Substitutions in a minibinder against a ribbon-helix-helix protein

The target is a ribbon-helix-helix domain-containing protein from Marivibrio halodurans.

Target sequence: MKLEPAFWDALEAAAMREGRSINEICSMIDDRAAGYGLTAAIRVFVLAYGWCRRLDDAIATVPVGSLPTADGARD

Starting binder sequence: SLSLKLQYYMGRELIKDLTSQAGLEDDKELIEELEKVIDRMIKKLVENREKPVEIIKEAIDELLELIRERAKERAAQ

Folding the sequences together gives this model.
């Protein structure tokens, strides 16, 4: 998984502020985002946490379910 | 909180990630439309002390809906 330094720094700062490990926060995000790009879900979390400043609120902004694709109509 | 420049940067990186996953990274019209969604979201967050969760959720849902609709349109062509 590759995140730009700015995202990593923000994720680390959020984890420190919440008193949790980065792994714990990523696990919470992954549980909500089940089955689609964890990196994209982390980006949403980081952006939202900068505004919400509350873990539960930022997690709630992460979309549930699969991300759409150009081949999304394919079964 | 994050600077506006950083927030726009993060929004653009999110758009790159989502469009790449959808196979639409070359669709400049879509990307511009998504950037407008991010711009409106940030402006709402800055200008109104409304609940940030709802503003952000609405914006993210709009990004995904636009991507989904363009993917359907592209597949129909």
């Amino acid at each position: 998984m590759k995140l730009e330094p700015a995202f990593w720094d923000a994720l680390e700062a959020a984890a420190m502020r919440e008193g949790r490990s980065i792994n714990e926060i990523c696990s919470m995000i992954d549980d909500r985002a089940a089955g689609y790009g964890l990196t994209a879900a982390i980006r949403v979390f980081v952006l939202a946490y900068g505004w919400c400043r509350r873990l539960d609120d930022a997690i709630a902004t992460v979309p549930v379910g699969s991300l759409p694709t150009a081949d999304g109509a394919r079964d | 909180s994050l600077s506006l420049k950083l927030q726009y940067y993060m929004g653009r990186e999110l758009i790159k990630d989502l469009t790449s996953q959808a196979g639409l990274e070359d669709d400049k019209e879509l990307i511009e439309e998504l950037e407008k969604v991010i711009d409106r979201m940030i402006k709402k967050l800055v200008e109104n002390r409304e609940k940030p969760v709802e503003i952000i959720k609405e914006a993210i849902d709009e990004l995904l809906e636009l991507i989904r609709e363009r993917a359907k349109e592209r597949a129909a062509q």

All structures and binding changes described here are computational predictions, not experimental observations.

1. The first design changed Gln7 to Glu and Leu14 to Tyr in binder helix 1. Gln7 had hydrogen-bonded to target Trp51, while Leu14 lay against target Ala40, Arg43 and Val44. Expected binding was essentially unchanged, so the starting sequence remained the working design. Glu7 kept the hydrogen bond and reached target Leu47, and Tyr14 still covered Ala40 and Val44. The replacements probably did much the same jobs as the originals.

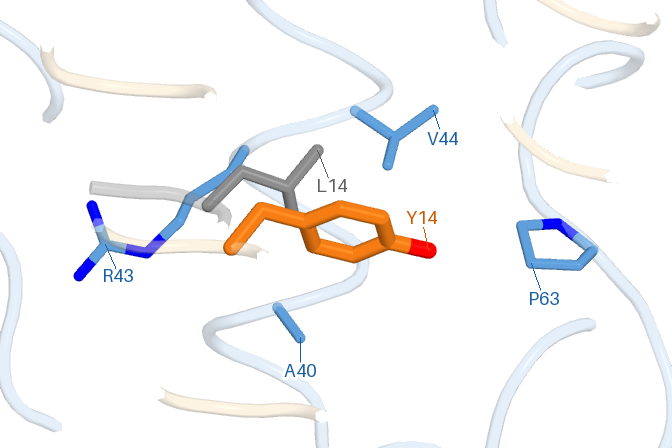
Leu14 to Tyr, with the old side chain in gray, the new one in orange, and target Ala40, Arg43, Val44 and Pro63 in blue. In every panel, a dashed line is a polar contact in that particular model; the discussion ignores those that don't recur across predictions.

2. Val53, in binder helix 3, rested against target Asp57 and was changed to Lys. This was expected to help, and the variant became the working design. Lys53 kept the contact and added a salt bridge to Asp57. The likely benefit was giving a carboxylate an oppositely charged partner, which valine cannot provide.

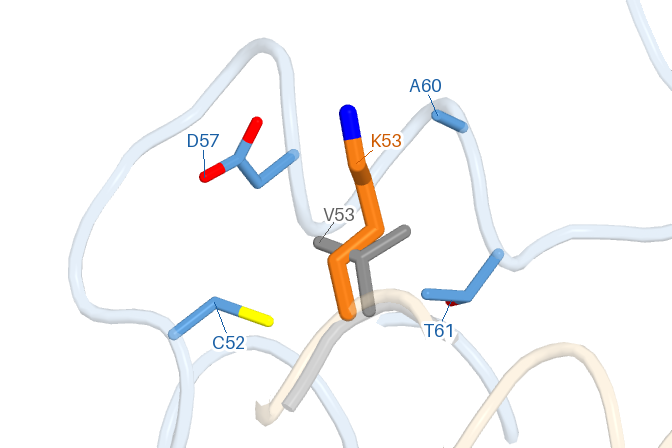
Val53 to Lys beside target Cys52, Asp57, Ala60 and Thr61.

3. Next came Leu45 to Arg in binder helix 2 and Lys57 to Ile in helix 3. Leu45 had touched target Trp51, and Lys57 target Ala60 and Thr61. The pair was expected to hurt and was dropped. Arg45 stayed against Trp51, while Ile57 touched only Thr61. A charged group may suit the tryptophan's surroundings less well than leucine, but this design could not separate the substitutions.

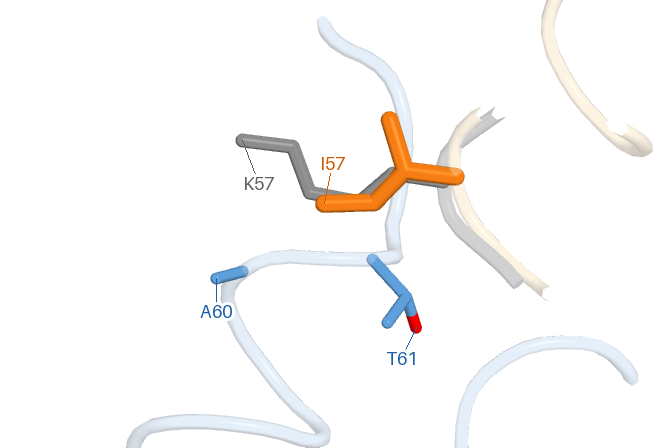
Lys57 to Ile near target Ala60 and Thr61.

4. In binder helix 1, Glu13 was changed to Ser and Gln21 to Arg. Glu13 had touched target Phe7 and sat close to the like-charged target Glu4. Gln21 had touched target Leu67 and hydrogen-bonded to the backbone of target Tyr36. Together the substitutions were expected to help, and both entered the working design. Ser13 hydrogen-bonded to Glu4, plausibly replacing repulsion with attraction. Arg21 kept the Tyr36 bond, met target Gly37, and took over from binder Ala22 a backbone-to-backbone bond with target Ala70. Either substitution could have contributed.

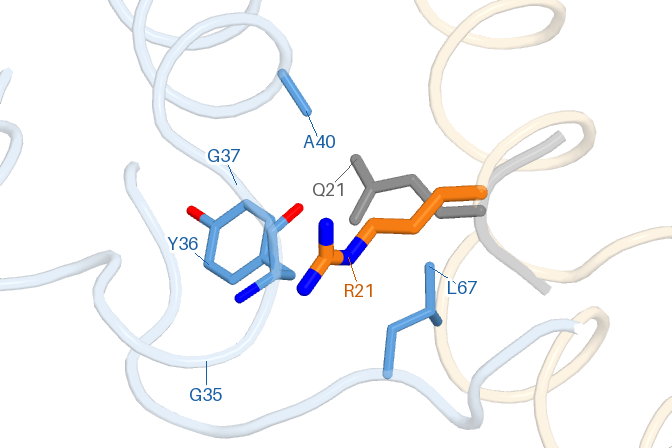
Gln21 to Arg among target Gly35, Tyr36, Gly37, Ala40 and Leu67.

5. This design combined Leu14 to Arg with Ala75 to Leu. Binder Leu14 had nestled against target Ala40, Arg43 and Val44, whereas Ala75, late in helix 3, had no consistent contact. The combination was expected to hurt badly and was discarded. The binder could no longer be placed reliably on the target, so its contacts could not be read. Burying a positive charge beside Arg43, where leucine and tyrosine had both fitted, is a plausible but unproven cause.

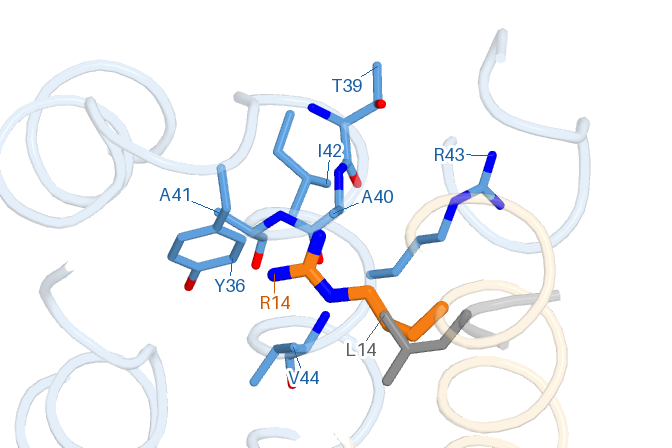
Leu14 to Arg, laid onto the working design's pose, with target Tyr36 and Thr39 through Val44.

6. Leu45 was changed to Tyr and Arg49, in the following binder loop, to Lys. Both original residues had leaned on target Trp51. The expected effect was to hurt binding, and neither substitution was kept. Tyr45 still touched the tryptophan, but Lys49 had no lasting contact. Losing the arginine's contact or fitting in a rigid ring may have cost more than was gained when binder Met41 and Ile42 reached Trp51.

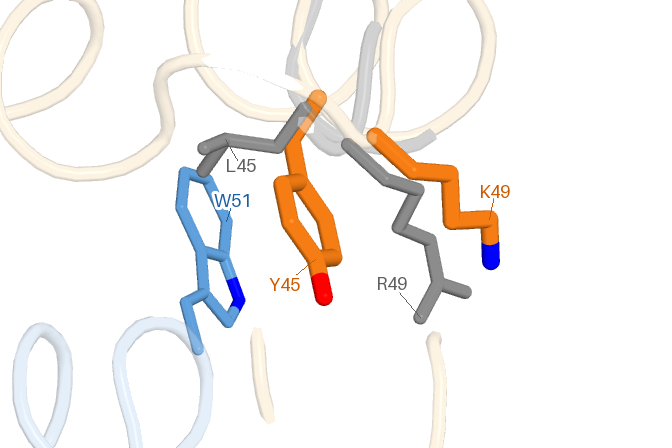
Leu45 to Tyr and Arg49 to Lys around target Trp51.

7. Binder Asp17 and Leu45 were each changed to Met. Asp17, in helix 1, had formed a salt bridge with target Arg43 and hydrogen bonds to target Thr39 and the Ala40 backbone; Leu45 had bordered target Trp51. This too was expected to hurt, and the working design stood. Met45 stayed on Trp51. Met17 touched Thr39, Ala40 and Arg43 but made none of the polar bonds, suggesting that nonpolar contact was a poor substitute for the carboxylate.

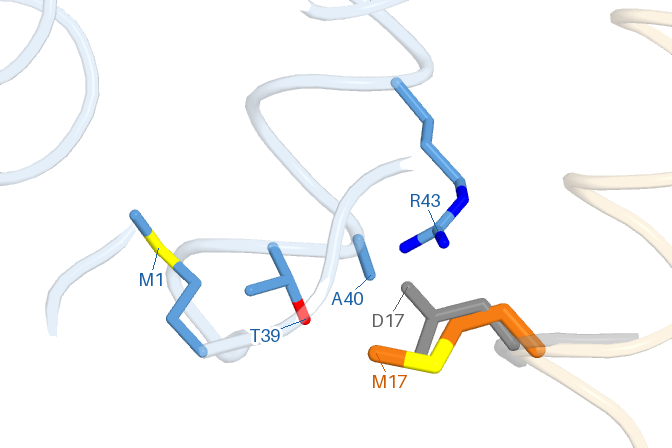
Asp17 to Met with target Met1, Thr39, Ala40 and Arg43.

8. In binder helix 3, Lys53 was changed to Leu and Lys72 to Glu. Lys53 had paired with target Asp57, while Lys72 had no regular partner. The design was expected to hurt binding severely and was set aside. Leu53 touched target Cys52 and Asp57 without a salt bridge, and Glu72 made no steady contact. Losing the charge pair was the likeliest cause, consistent with design 2, although the charge reversal at position 72 may have added to it.

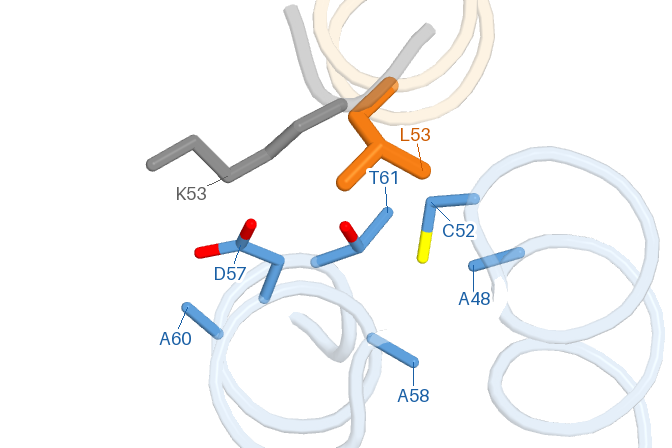
Lys53 to Leu near target Ala48, Cys52, Asp57, Ala58, Ala60 and Thr61.

9. Lys57 to Phe was tried with Ala75 to Arg, also in binder helix 3. Lys57 had lain along target Ala60 and Thr61, and Ala75 had no stable contact. These were expected to hurt and were not carried forward. Phe57 met target Thr61 and Pro63, and Arg75 hydrogen-bonded to the backbone of target Thr69. The new contacts did not explain the decline.

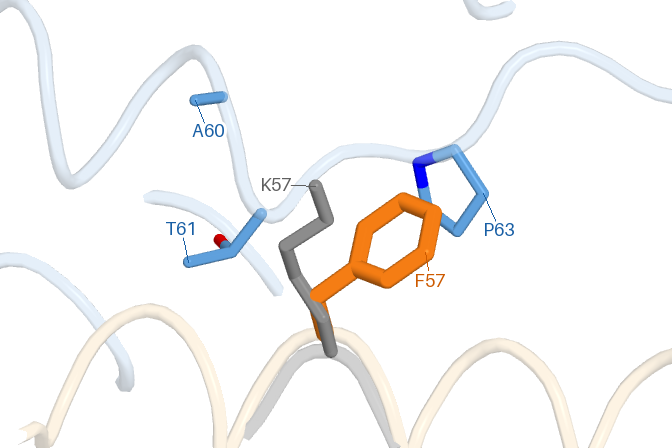
Lys57 to Phe beside target Ala60, Thr61 and Pro63.

10. The next substitutions were Gln7 to Ile and Ile60 to Tyr. Binder Gln7 had hydrogen-bonded to target Trp51, and Ile60, in helix 3, sat against target Val44 and Pro63. Expected to hurt, the pair was rejected. Ile7 touched Trp51 and target Leu47 but lost the hydrogen bond. Tyr60 kept its neighbors, reached target Thr61 and bonded to the Val44 backbone. The lost bond or the extra bulk may have outweighed these additions.

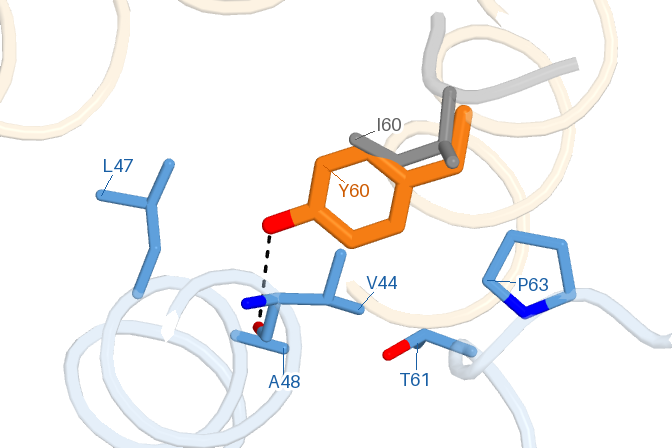
Ile60 to Tyr among target Val44, Leu47, Ala48, Thr61 and Pro63.

11. Met10 to Tyr, in binder helix 1, was combined with Lys57 to Ile. Met10 had covered target Ala6, Phe7 and Val46, and Lys57 had touched target Ala60 and Thr61. This combination was expected to help, and it became the working design. Tyr10 lay against target Phe7, Val46 and Leu47, while Ile57 touched Thr61. The ring may have filled that hydrophobic patch better, though neither substitution was tested alone. The presence of Ile57 here also made Arg45 the likelier problem in design 3.

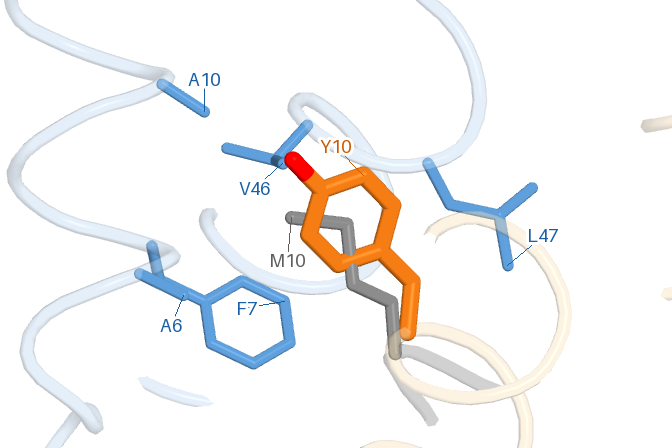
Met10 to Tyr with target Ala6, Phe7, Ala10, Val46 and Leu47.

12. Leu64, which touched target Pro63 and Leu67 from binder helix 3, was changed to Phe. It was expected neither to help nor to hurt appreciably, so leucine stayed. Phe64 kept those neighbors and reached target Tyr36, but binder Arg21 lost its backbone bond to target Ala70. Gains and losses may have cancelled.

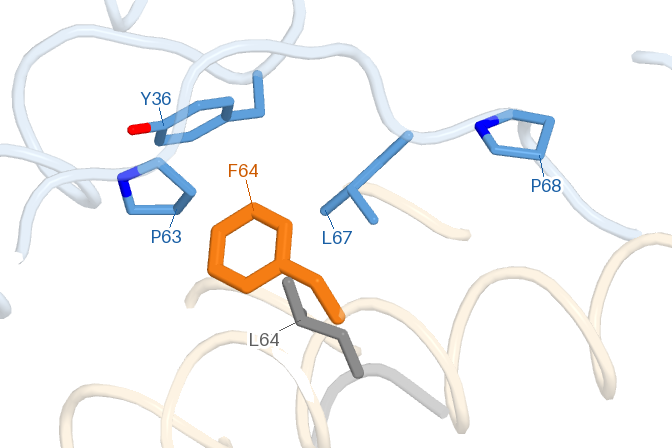
Leu64 to Phe near target Tyr36, Pro63, Leu67 and Pro68.

13. In binder helix 1, Gln7 was changed to Phe and Arg21 to Lys. Gln7 had hydrogen-bonded to target Trp51, and Arg21 to the backbones of target Tyr36 and Ala70. The pair was expected to hurt greatly and was abandoned. Phe7 spread over target Leu47, Gly50 and Trp51 without a hydrogen bond, and Lys21 bonded to target Thr39 instead of its former partners. Binder Ser13 also lost its bond to target Glu4. Keeping a positive charge and adding nonpolar contact apparently could not offset these losses.

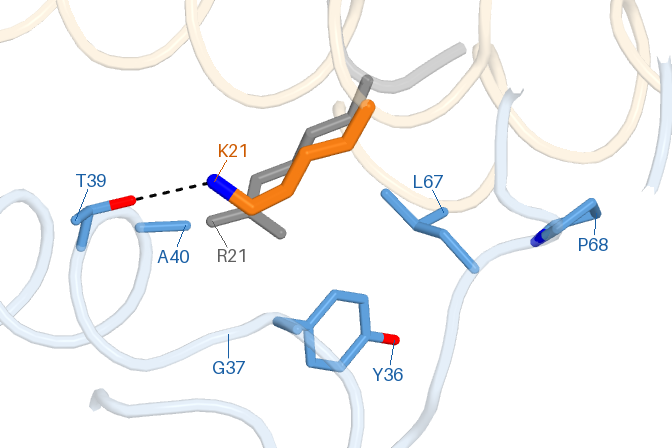
Arg21 to Lys with target Tyr36, Gly37, Thr39, Ala40, Leu67 and Pro68.

14. Arg21 to Ser was paired with Met41 to Gly. Binder Arg21 had bonded to target Tyr36 and Ala70, and Met41, in helix 2, had touched target Leu47. The changes were expected to hurt and were left behind. Ser21 retained the Ala70 bond, which needs no side chain, but lost the Tyr36 bond. Gly41 no longer held a contact, and glycine also tends to destabilize helices, so either truncation could have been responsible.

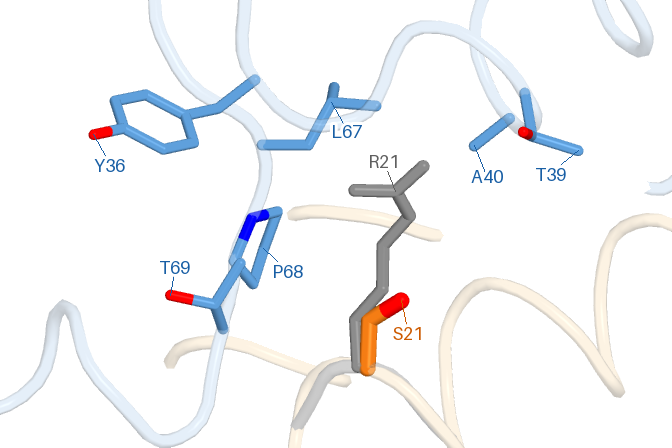
Arg21 to Ser near target Tyr36, Thr39, Ala40, Leu67, Pro68 and Thr69.

15. Binder Arg21 was returned to Gln, and neighboring Ala22 was changed to Gln. Arg21 had bonded to target Tyr36 and Ala70, while Ala22 touched target Pro68. Again the substitutions were expected to hurt, and the working design was retained. Gln21 kept the Tyr36 bond but not the Ala70 bond, and Gln22 met target Leu67 instead of Pro68. The end of helix 1 may have seated less well against this target loop.

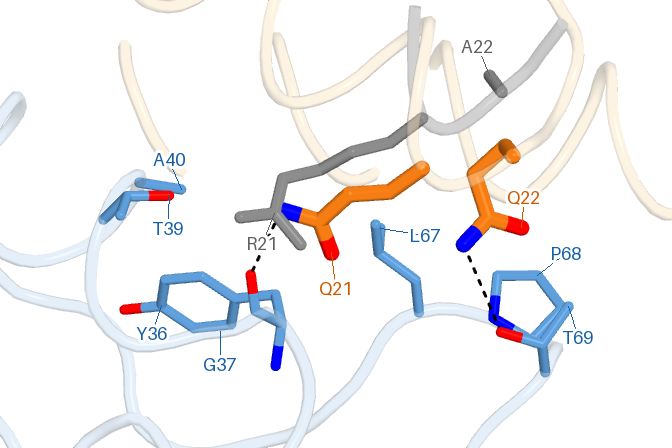
Arg21 to Gln and Ala22 to Gln with target Tyr36, Gly37, Thr39, Ala40, Leu67, Pro68 and Thr69.

16. Binder Arg21, bonded to the backbones of target Tyr36 and Ala70, was changed to Glu on its own. The substitution was expected to hurt and was not adopted. Glu21 only grazed target Pro68, Thr69 and Ala70. As with every replacement of Arg21, the bond between binder Ser13 and target Glu4 disappeared, suggesting that arginine helped position the whole helix.

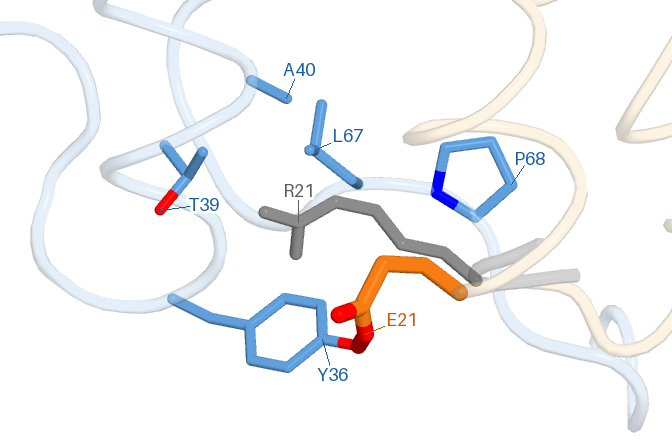
Arg21 to Glu beside target Tyr36, Thr39, Ala40, Leu67 and Pro68.

17. Binder Gln7, hydrogen-bonded to target Trp51, was changed to Ile with no accompanying substitution. This was expected to hurt, so glutamine remained. Ile7 touched Trp51 without bonding to it, and binder Val46 and Ile56 lost contact with the same ring. Since Glu had been tolerated and the designs with Ile or Phe all fared worse, this position probably needs a hydrogen-bond acceptor.

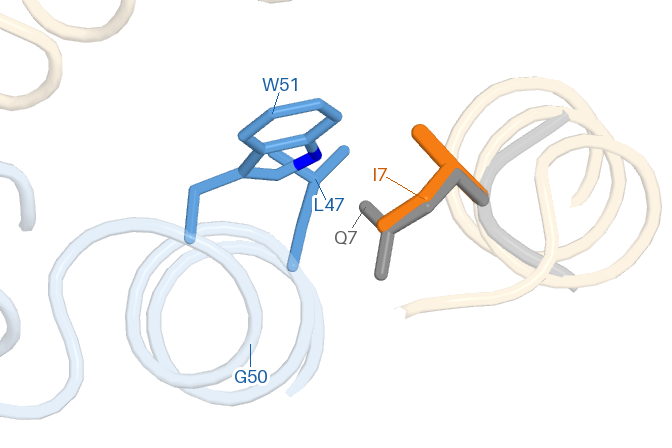
Gln7 to Ile near target Leu47, Gly50 and Trp51.

The best overall was design 11, which carried Met10 to Tyr, Glu13 to Ser, Gln21 to Arg, Val53 to Lys and Lys57 to Ile. Its interface was modelled with confidence, and it was predicted to bind far better than the starting design.

Final binder sequence: SLSLKLQYYYGRSLIKDLTSRAGLEDDKELIEELEKVIDRMIKKLVENREKPKEIIIEAIDELLELIRERAKERAAQ

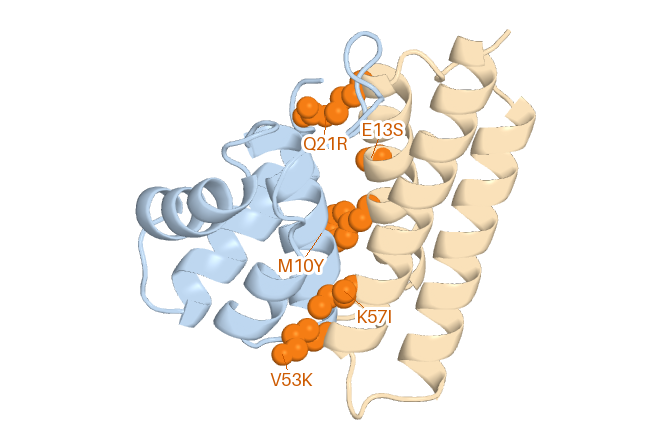
The final complex, with the target in pale blue, the binder in pale orange, and side chains that differ from the start as orange spheres.

The predictions favor a hydrophobic center surrounded by well-matched polar groups. In the binder, Leu45, Val46, Pro52 and Ile56 surround target Trp51, Tyr10 covers target Phe7, Val46 and Leu47, and Leu14 and Ile60 meet target Val44. Ile57 fits against target Thr61, and either Leu or Phe serves at binder position 64.

The clearest polar preferences, each supported by a lone substitution, are binder Lys53 opposite target Asp57, an acceptor such as Gln7 for target Trp51, and Arg21 at the backbones of target Tyr36 and Ala70. Paired substitutions also point to an acidic binder residue 17 facing target Arg43 and a small, neutral hydrogen-bond donor at binder position 13 beside target Glu4.

The predictions disfavor trading these polar bonds for nonpolar bulk. Less certainly, they argue against like charges near target Glu4 or Arg43, against replacing binder Leu45, and against glycine at binder position 41.